The target was a Mur ligase C-terminal domain-containing protein from an unclassified member of the Planctomycetota, and the sequence used may represent just one domain of it. Its binding site spanned helices and neighbouring loops, mixing exposed hydrophobic side chains with charged and polar ones.

Target sequence: MIVLDYAHTVDSMRSLKHALFENFKFNRLILILGFSQDKDLDNILKEVATVGDSIIVTRSKNPRAALPEDLCQRIEKLCYKQPVIFDNTLDAVIEAKRIATKNDLICITGSAYVAGEAMQVLKAI

The binder was a nanobody of 113 residues, starting from this sequence: QVQLVESGGGLVQPGRSLRLSCAASGYSFNNLPMAWYRQAPGKQRELVASITGGGTASYADSVKGRFTISRDNGKNTVYLQMNSLKPEDTAVYYCNVFANDYWGQGTQVTVSS

The predicted pose of the binder on its target:
């Protein structure tokens, strides 16, 4: 199962998190995360990264996208987890599908740009 | 409705161990992530350890190697085994479900000579 969402605020990310656990059955949550650099990243990541079993950080082609390395450092500091880094949405989606089993949920979120690019990738593959 | 009850806190000497328990009730659950936080006087609440529904555990550097988080899904309970306790571990310890909206009342851990 793959979920695409545009959450990019603390409140919207909290709502997404609750919806995932209330509406879907899954064994592991695989997160693909990409954000714009001028968001409240620390508080947003505290909401969503804590609940991910596997975390992939990436970026869209948007010039204001936060660097995946910066997202990784924040997640390590705040949630004590080690994300996998990809510099583009195509490779991030391919990796998530490679590691997922039938009982896993993949959630792609953090910006409309990442979600939009991920949708185009999913249509091509 | 969700209820969380922490237990197992107390006053102990440095170097000793405690095991905290947090029992969750009030809903049917199988995949909910759970965490332990702590808050010392005058400080912000901090994440100590987390465990996902899938069993992936993560720890703050200050407790890594000394604390172990675990869960028993059959009992709807999460545990924190705290070994080699230090005075810096003194705090109220809270368990949390979904990492935000469901909290217990906390259990006091005091480590003092």
């Amino acid at each position: 199962m793959i979920v695409l969402d545009y959450a990019h605020t603390v409140d919207s990310m909290r709502s997404l998190k609750h919806a995932l656990f209330e509406n879907f059955k899954f064994n592991r949550l695989i997160l693909i995360l990409g954000f714009s650099q001028d968001k409240d990243l620390d508080n947003i990541l505290k909401e969503v990264a804590t609940v991910g079993d596997s975390i992939i950080v990436t970026r869209s082609k948007n010039p204001r996208a936060a660097l995946p390395e910066d997202l990784c450092q924040r997640i390590e500091k705040l949630c004590y987890k080690q994300p996998v880094i990809f510099d583009n949405t195509l490779d991030a989606v391919i990796e998530a599908k490679r590691i997922a089993t039938k009982n896993d949920l993949i959630c792609i979120t953090g910006s409309a740009y990442v979600a939009g690019e991920a949708m185009q990738v999913l249509k091509a593959i | 409705q969700v209820q969380l009850v922490e237990s197992g806190g107390g006053l102990v000497q440095p170097g000793r161990s405690l095991r905290l328990s947090c029992a969750a009730s009030g809903y049917s659950f199988n995949n909910l992530p759970m965490a332990w936080y702590r808050q010392a006087p005058g400080k912000q609440r901090e994440l100590v350890a987390s465990i996902t529904g899938g069993g992936t555990a993560s720890y703050a550097d200050s407790v890594k190697g000394r604390f172990t988080i675990s869960r028993d899904n059959g009992k709807n309970t999460v545990y924190l085994q705290m070994n080699s306790l230090k005075p810096e571990d003194t705090a109220v310890y809270y368990c949390n479900v979904f990492a935000n909206d469901y909290w217990g009342q906390g259990t006091q851990v005091t480590v003092s000579s």

Residues are numbered sequentially along each chain, not by an antibody scheme. All structures and outcomes here, however plausible, were computed rather than measured.

In the starting model, CDR1 lay against target Phe21 and Val51, while CDR2 reached Asp53, Tyr80 and Lys81. CDR3 met target Lys17, His18, Phe21 and Glu47, and the framework covered Cys79 and Tyr80. Each trial made one or two substitutions in the incumbent, the best design so far, and was compared with it.

## Trial 1: G54S and F98E

Binder Gly54 in CDR2 only grazed target Asn27 and Asp53. Phe98 in CDR3 rested against target His18 and Phe21 and made a backbone hydrogen bond to Lys17. Next to the starting design, the double variant was predicted to bind better, and it became the incumbent.

Ser54 lay against target Asn27 and hydrogen-bonded to Asp53, against which binder Thr56 now also packed. Glu98 kept the backbone bond and traded the ring's contacts for a hydrogen bond to target Thr50. Either new polar interaction may have helped, but neither substitution was tested alone.

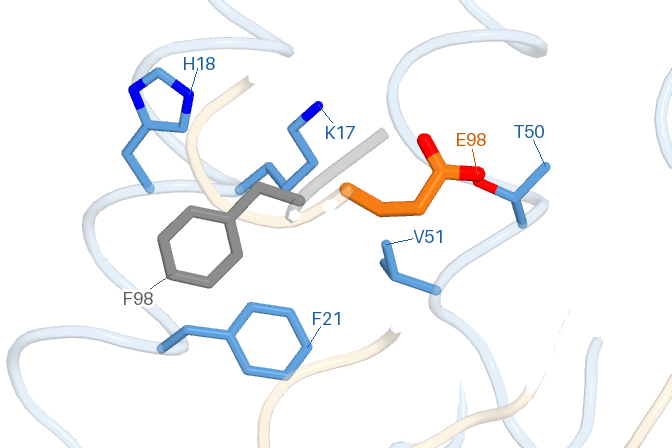
F98E, with the old side chain in gray, the new one in orange, and target Lys17, His18, Phe21, Thr50 and Val51 in blue. These views use one predicted model apiece and draw its polar contacts as dashes; the description keeps to bonds found in a majority of the models.

## Trial 2: S54N

Asparagine replaced binder Ser54, which contacted target Asn27 and Asp53. The model indicated impaired binding for S54N, so serine stayed.

Asn54 leaned on target Arg28 instead, and binder Thr56 stopped packing against Asp53. The longer amide probably could not reproduce the hydrogen bond of the short hydroxyl side chain.

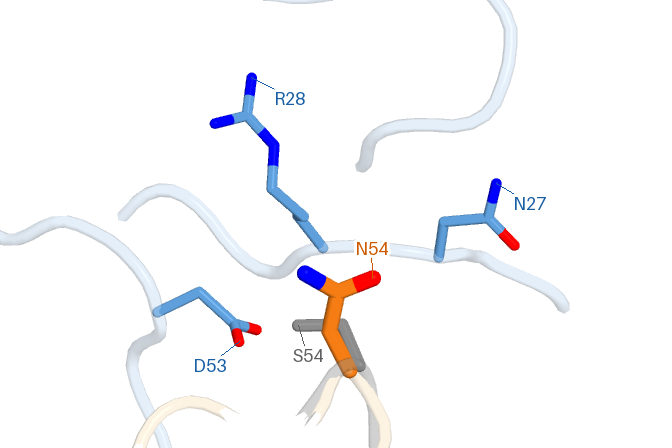
S54N with target Asn27, Arg28 and Asp53.

## Trial 3: D101Q

Binder Asp101 in CDR3 formed salt bridges with target Arg14 and Lys17, but also sat near the negative Glu47. Against the target, the D101Q variant was predicted to perform on par with the incumbent, and it was not kept.

Gln101 merely brushed target Lys17. Removing the charge may have cost about as much attraction as it relieved repulsion.

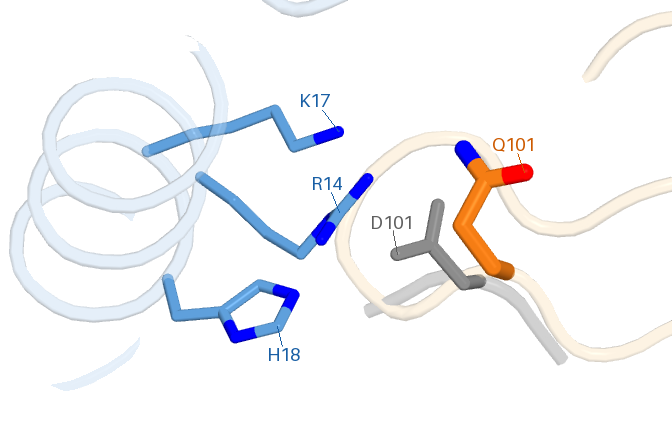
D101Q with target Arg14, Lys17 and His18.

## Trial 4: S58I

Binder Ser58 in CDR2 sat against target Tyr80 and Lys81. Once S58I was introduced, the nanobody became a weaker binder in the model, and the incumbent stood.

Ile58 kept only the Lys81 contact. Binder Asp61 reached target Tyr80, but framework Leu47 lost its backbone hydrogen bond to Tyr80 and its contact with Cys79, and binder Thr56 lost its packing against Asp53. The branched side chain was probably too bulky to let its neighbours settle.

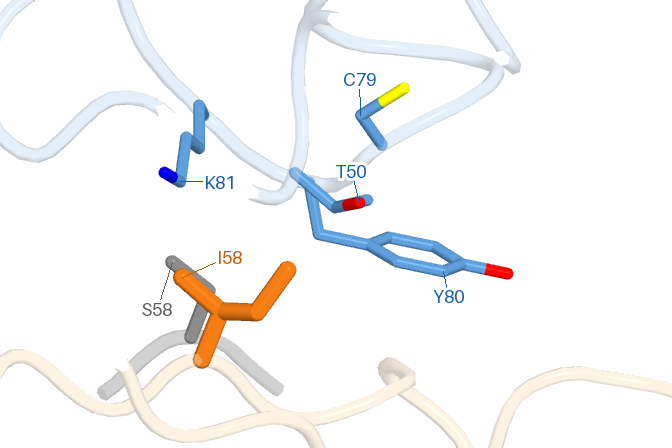
S58I with target Thr50, Cys79, Tyr80 and Lys81.

## Trial 5: P33G and Y59M

Binder Pro33 in CDR1 nestled against target Phe21 and Val51, whereas Tyr59 in CDR2 hardly reached Tyr80. Compared with the incumbent, this variant was predicted to bind far worse and was dropped.

Gly33 made no lasting contact, and Met59 remained peripheral. Losing proline's hydrophobic ring and backbone rigidity is a plausible cause, although a contribution from Y59M cannot be excluded.

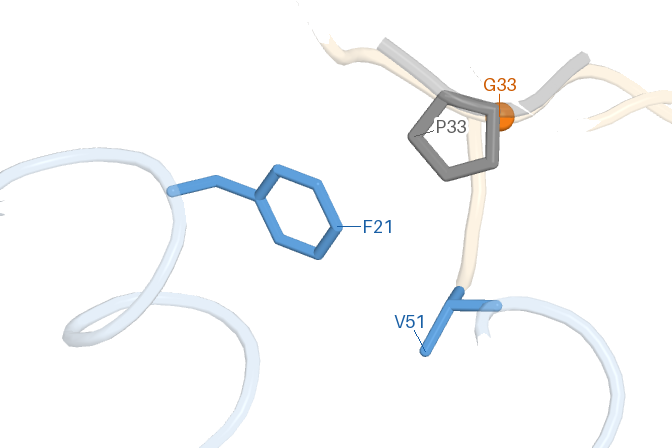
P33G with target Phe21 and Val51.

## Trial 6: D101Y

Tyrosine replaced binder Asp101, the salt-bridge partner of target Arg14 and Lys17. Modelled binding was essentially unaltered, and aspartate stayed.

Tyr101 lay along both basic residues and hydrogen-bonded to target Lys17 and Glu47. These interactions apparently only made up for the lost salt bridges, a reminder that new contacts need not bring a net gain.

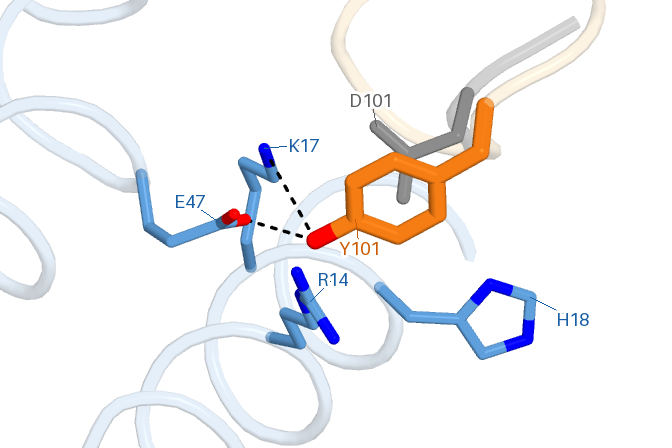
D101Y with target Arg14, Lys17, His18 and Glu47.

## Trial 7: T52Y and S58E

Binder Thr52 in CDR2 both packed against and hydrogen-bonded to target Asp53, while Ser58 touched Tyr80 and Lys81. The variant was predicted to perform far worse than the incumbent and was discarded.

The complex could not be modelled reliably, so no new contacts could be read from it. Two larger side chains may have crowded the interface, but their effects could not be separated.

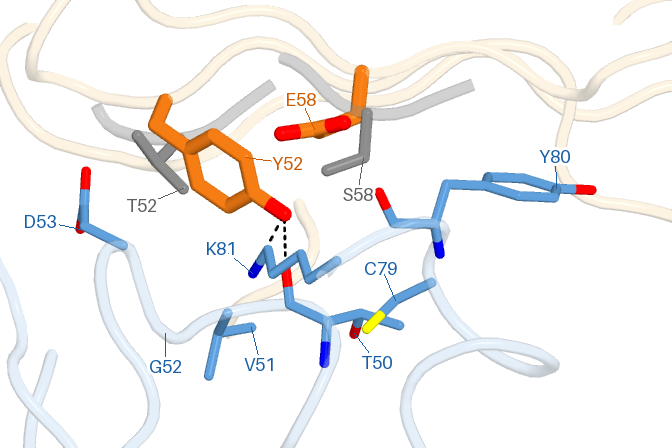
T52Y and S58E with target Thr50, Val51, Gly52, Asp53, Cys79, Tyr80 and Lys81.

## Trial 8: T52S and D101N

Binder Thr52 engaged target Asp53, and binder Asp101 paired with Arg14 and Lys17. With both substitutions introduced, predicted binding became weaker, and neither was kept.

Ser52 retained the hydrogen bond but not the packing, and Asn101 hydrogen-bonded to target Lys17. Binder Ser54 also lost touch with target Asn27, and Thr56 with Asp53. This suggested a loosened CDR2, though this trial alone could not assign the cause.

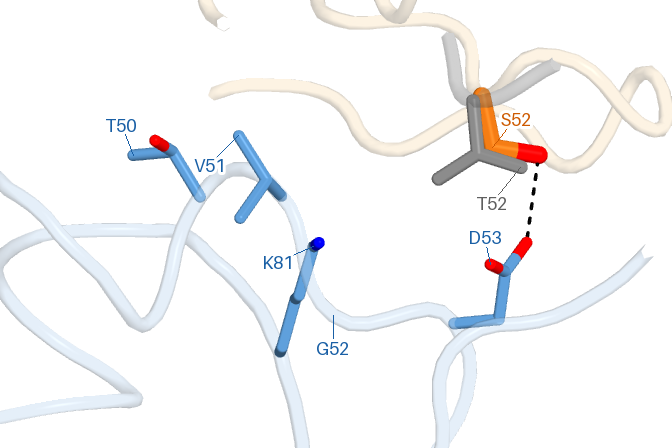
T52S with target Thr50, Val51, Gly52, Asp53 and Lys81.

## Trial 9: L32G

Binder Leu32 in CDR1 leaned on target Phe21. Next to the incumbent, the L32G variant was predicted to bind about equally well, and leucine stayed.

Gly32 scarcely reached Phe21, and binder Thr56 lost its packing against target Asp53. Neither contact appeared essential.

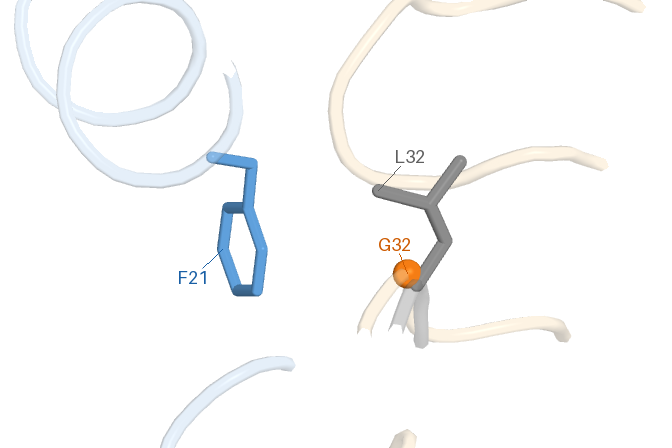
L32G with target Phe21.

## Trial 10: P33W

Tryptophan replaced binder Pro33, which touched target Phe21 and Val51. The calculation for P33W gave impaired binding, so proline remained.

Trp33 held Val51 but lost Phe21, and binder Thr56 no longer packed against target Asp53. This hydrophobic patch seemed to reward proline's compact shape over sheer size.

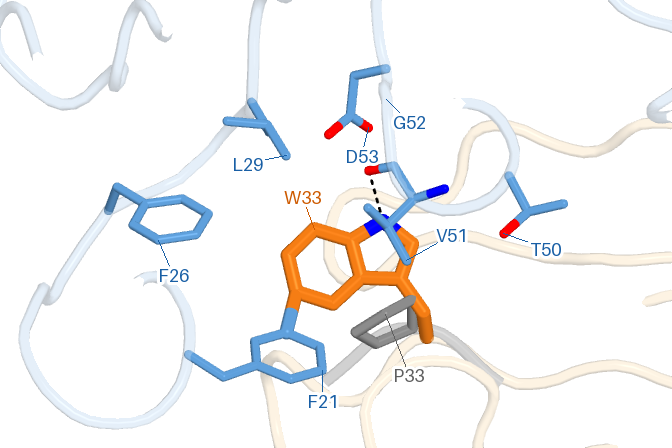
P33W with target Phe21, Phe26, Leu29, Thr50, Val51, Gly52 and Asp53.

## Trial 11: A99V

Binder Ala99 in CDR3 touched target Phe21 and made a backbone hydrogen bond to His18. In the prediction, A99V performed on par with the incumbent and was not adopted.

Val99 kept both interactions and added packing against His18, but binder Glu98 lost its hydrogen bond to target Thr50. The gain and loss may have cancelled.

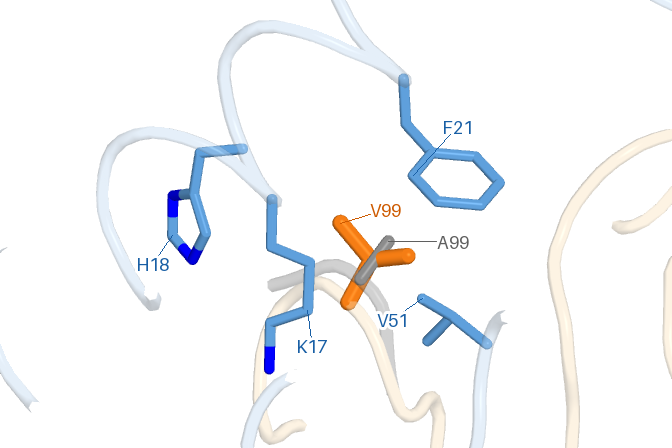
A99V with target Lys17, His18, Phe21 and Val51.

## Trial 12: T52S

This substitution, now alone, removed a methyl group from binder Thr52 beside target Asp53. Once T52S was introduced, the nanobody was predicted to be a weaker binder, and threonine stayed.

Ser52 still hydrogen-bonded to Asp53 but no longer packed against it, and binder Thr56 lost both its bond and its packing there. The methyl group probably helped seat the loop, and its loss could also account for trial 8.

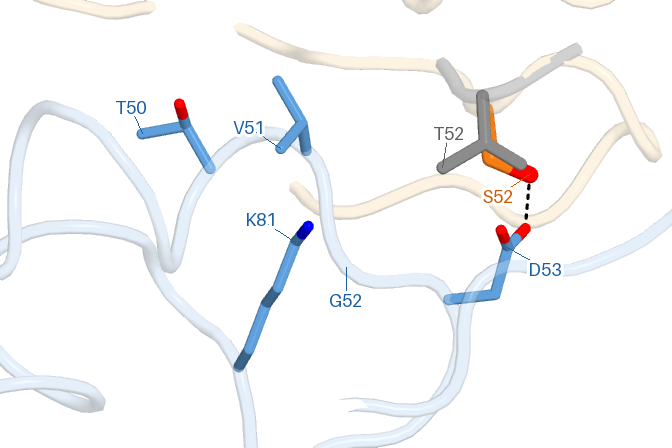
T52S with target Thr50, Val51, Gly52, Asp53 and Lys81.

## Trial 13: F29S

Binder Phe29 in CDR1 had no persistent contact with the target. Relative to the incumbent, the F29S variant was predicted to bind better, and it took over.

Ser29 made no persistent contact in this model either, so the contacts did not explain the gain. An effect on the shape of CDR1 is one possibility.

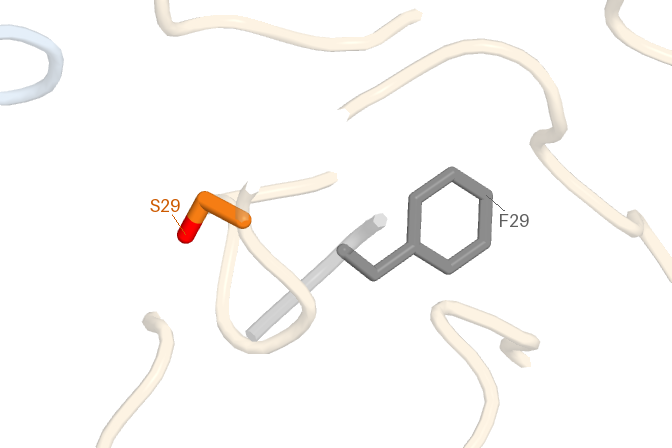
F29S, with the old binder laid onto the new pose and no target residue close enough to be drawn.

## Trial 14: A99L

Leucine replaced binder Ala99, which contacted target His18 and Phe21. The model reported improved binding, and A99L was carried forward.

Leu99 kept the backbone bond to His18 and packed against both Lys17 and Phe21, while binder Asp101 formed a salt bridge with target Arg14. Leucine reaches farther than valine and branches farther from the backbone, which may have suited this helical surface better.

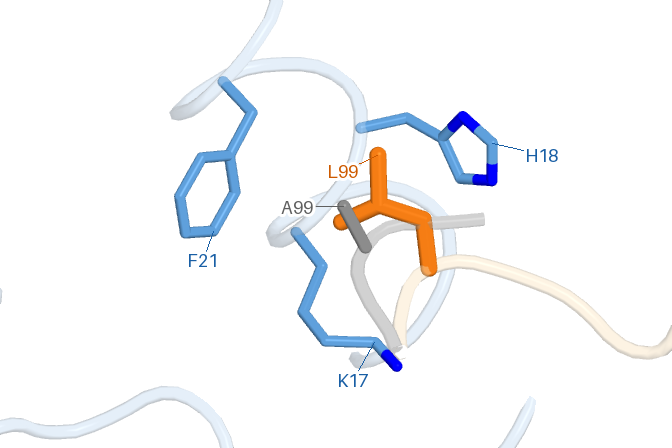
A99L with target Lys17, His18 and Phe21.

## Trial 15: G53S

Binder Gly53 in CDR2 had no consistent partner on the target. The G53S variant was predicted to perform far worse than the incumbent and was rejected.

Ser53 only skimmed target Phe21, Phe26 and Asn27. Meanwhile binder Leu32, Thr56 and Asn100 lost their packing against target Phe21, Asp53 and His18, respectively. With all three loops affected, glycine likely allowed a close approach or a backbone turn that serine could not.

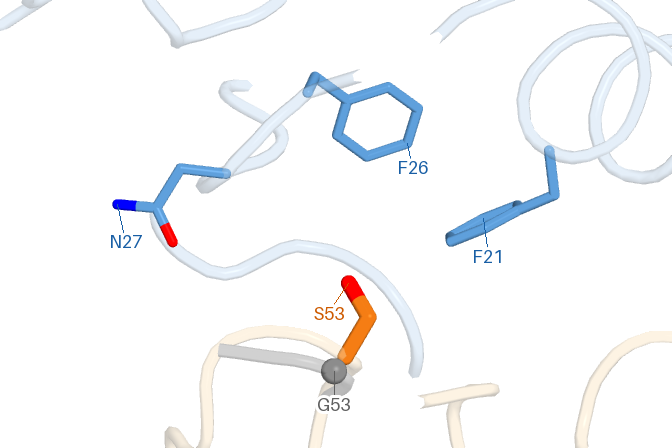
G53S with target Phe21, Phe26 and Asn27.

## Trial 16: S50G

Binder Ser50 in CDR2 lightly touched target Thr50 and Lys81. With S50G in place, computed binding became weaker, so serine was retained.

Gly50 had no stable contact, and binder Glu98 lost its hydrogen bond to target Thr50. The serine may have mattered indirectly, by supporting that interaction.

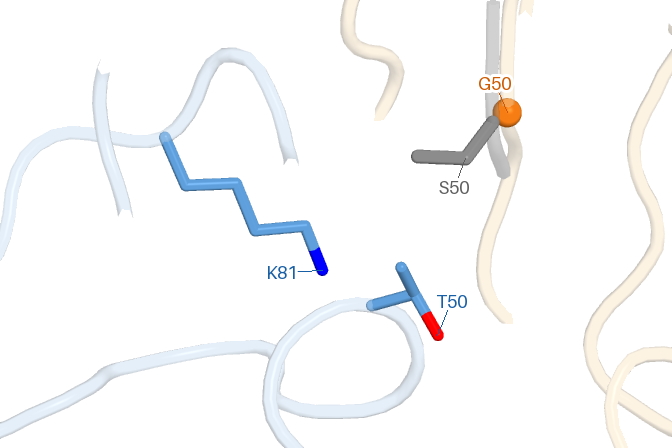
S50G with target Thr50 and Lys81.

## Trial 17: N31R and E98P

Binder Asn31 in CDR1 made no regular contact. Binder Glu98 packed against and hydrogen-bonded to target Thr50, besides its backbone bond to Lys17. Next to the incumbent, the variant was predicted to bind far worse and was set aside.

Arg31 gained a hydrogen bond to target Asn27, but Pro98 kept only the backbone bond. Binder Leu32 and Asn100 lost their packing against target Phe21 and His18, and Asp101 its salt bridge with Arg14. Proline may have distorted CDR3, though the arginine could share the blame.

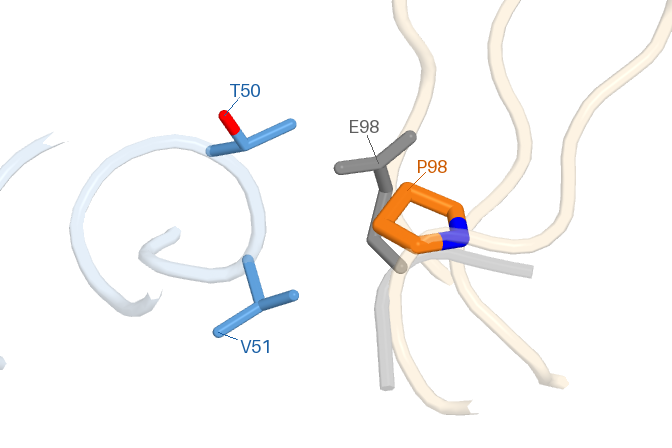
E98P with target Thr50 and Val51.

## Trial 18: S54D

Aspartate replaced binder Ser54, which touched target Asn27 and hydrogen-bonded to Asp53. The model indicated severely impaired binding, and the incumbent stood.

Asp54 rested against target Arg28 but brought its negative charge close to Asp53. Binder Thr56 lost its hold on Asp53, and Glu98 its bond to target Thr50. As with asparagine, serine's hydrogen bond was gone, and charge repulsion probably added to the penalty.

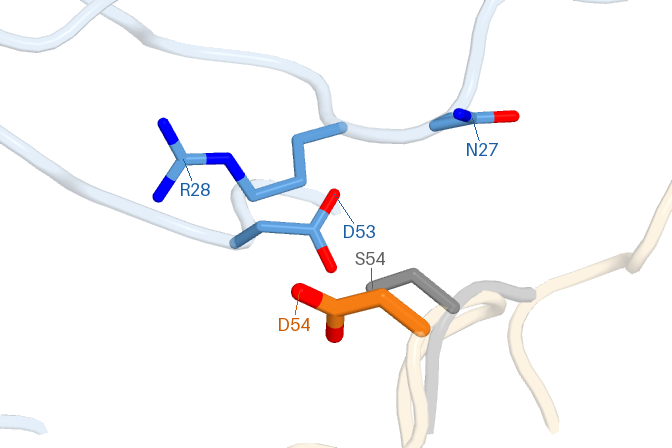
S54D with target Asn27, Arg28 and Asp53.

## Trial 19: S58A

This substitution removed the hydroxyl from binder Ser58, beside target Tyr80 and Lys81. Against the target, the S58A variant was predicted to perform better than the incumbent, and it was kept.

Ala58 retained both contacts, while binder Asn100 lost its packing against target His18, so no new contact explained the gain. A small nonpolar group may have been easier to bury than a hydroxyl, without the bulk of isoleucine.

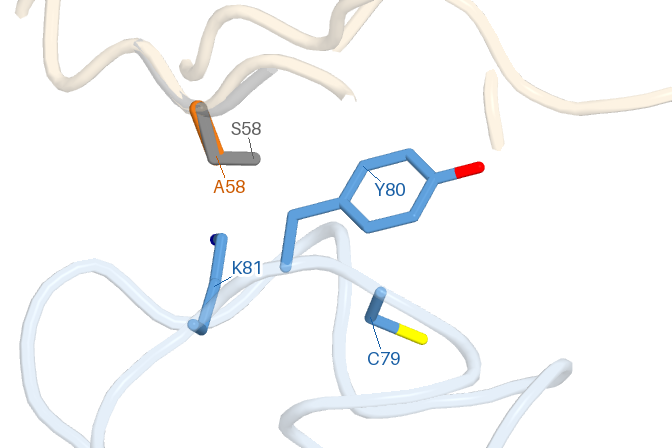
S58A with target Cys79, Tyr80 and Lys81.

## What the predictions favored

The best design carried F29S, G54S, S58A, F98E and A99L. It was predicted to bind far better than the starting design, and its interface was modelled with confidence.

Final sequence: QVQLVESGGGLVQPGRSLRLSCAASGYSSNNLPMAWYRQAPGKQRELVASITGSGTAAYADSVKGRFTISRDNGKNTVYLQMNSLKPEDTAVYYCNVELNDYWGQGTQVTVSS

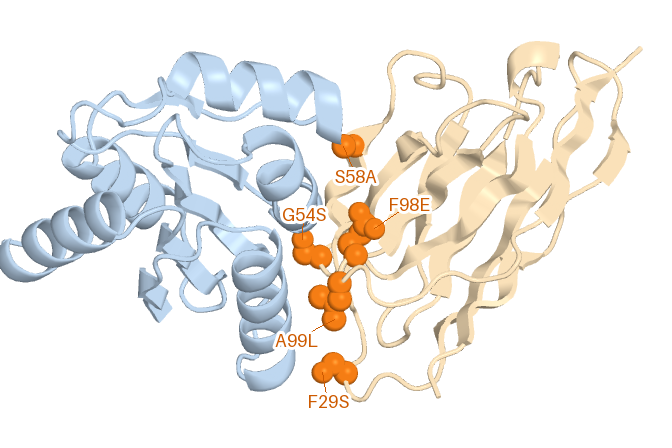
The whole final complex, with the target in pale blue, the binder in pale orange, and side chains that differ from the start as orange spheres.

Around target Asp53, the predictions favored short, neutral hydroxyl side chains: binder Thr52, Ser54 and Thr56, with glycine at binder position 53. At target Cys79, Tyr80 and Lys81, they favored a small nonpolar residue at binder position 58, alongside framework Leu47 and Ala60.

The patch at target Phe21 and Val51 suited the binder's compact Pro33, while Leu99 spanned target Lys17, His18 and Phe21. Binder Glu98 supplied a polar partner for target Thr50, though its benefit was never isolated. Serine was preferred at binder position 29, where the final model showed a hydrogen bond to the backbone of target Phe21. Binder positions 32 and 101 tolerated the single substitutions tried.

The predictions argued against bulk at binder positions 33 and 58, an amide or especially a negative charge at 54, even a small side chain at 53, and trimming Ser50 or Thr52.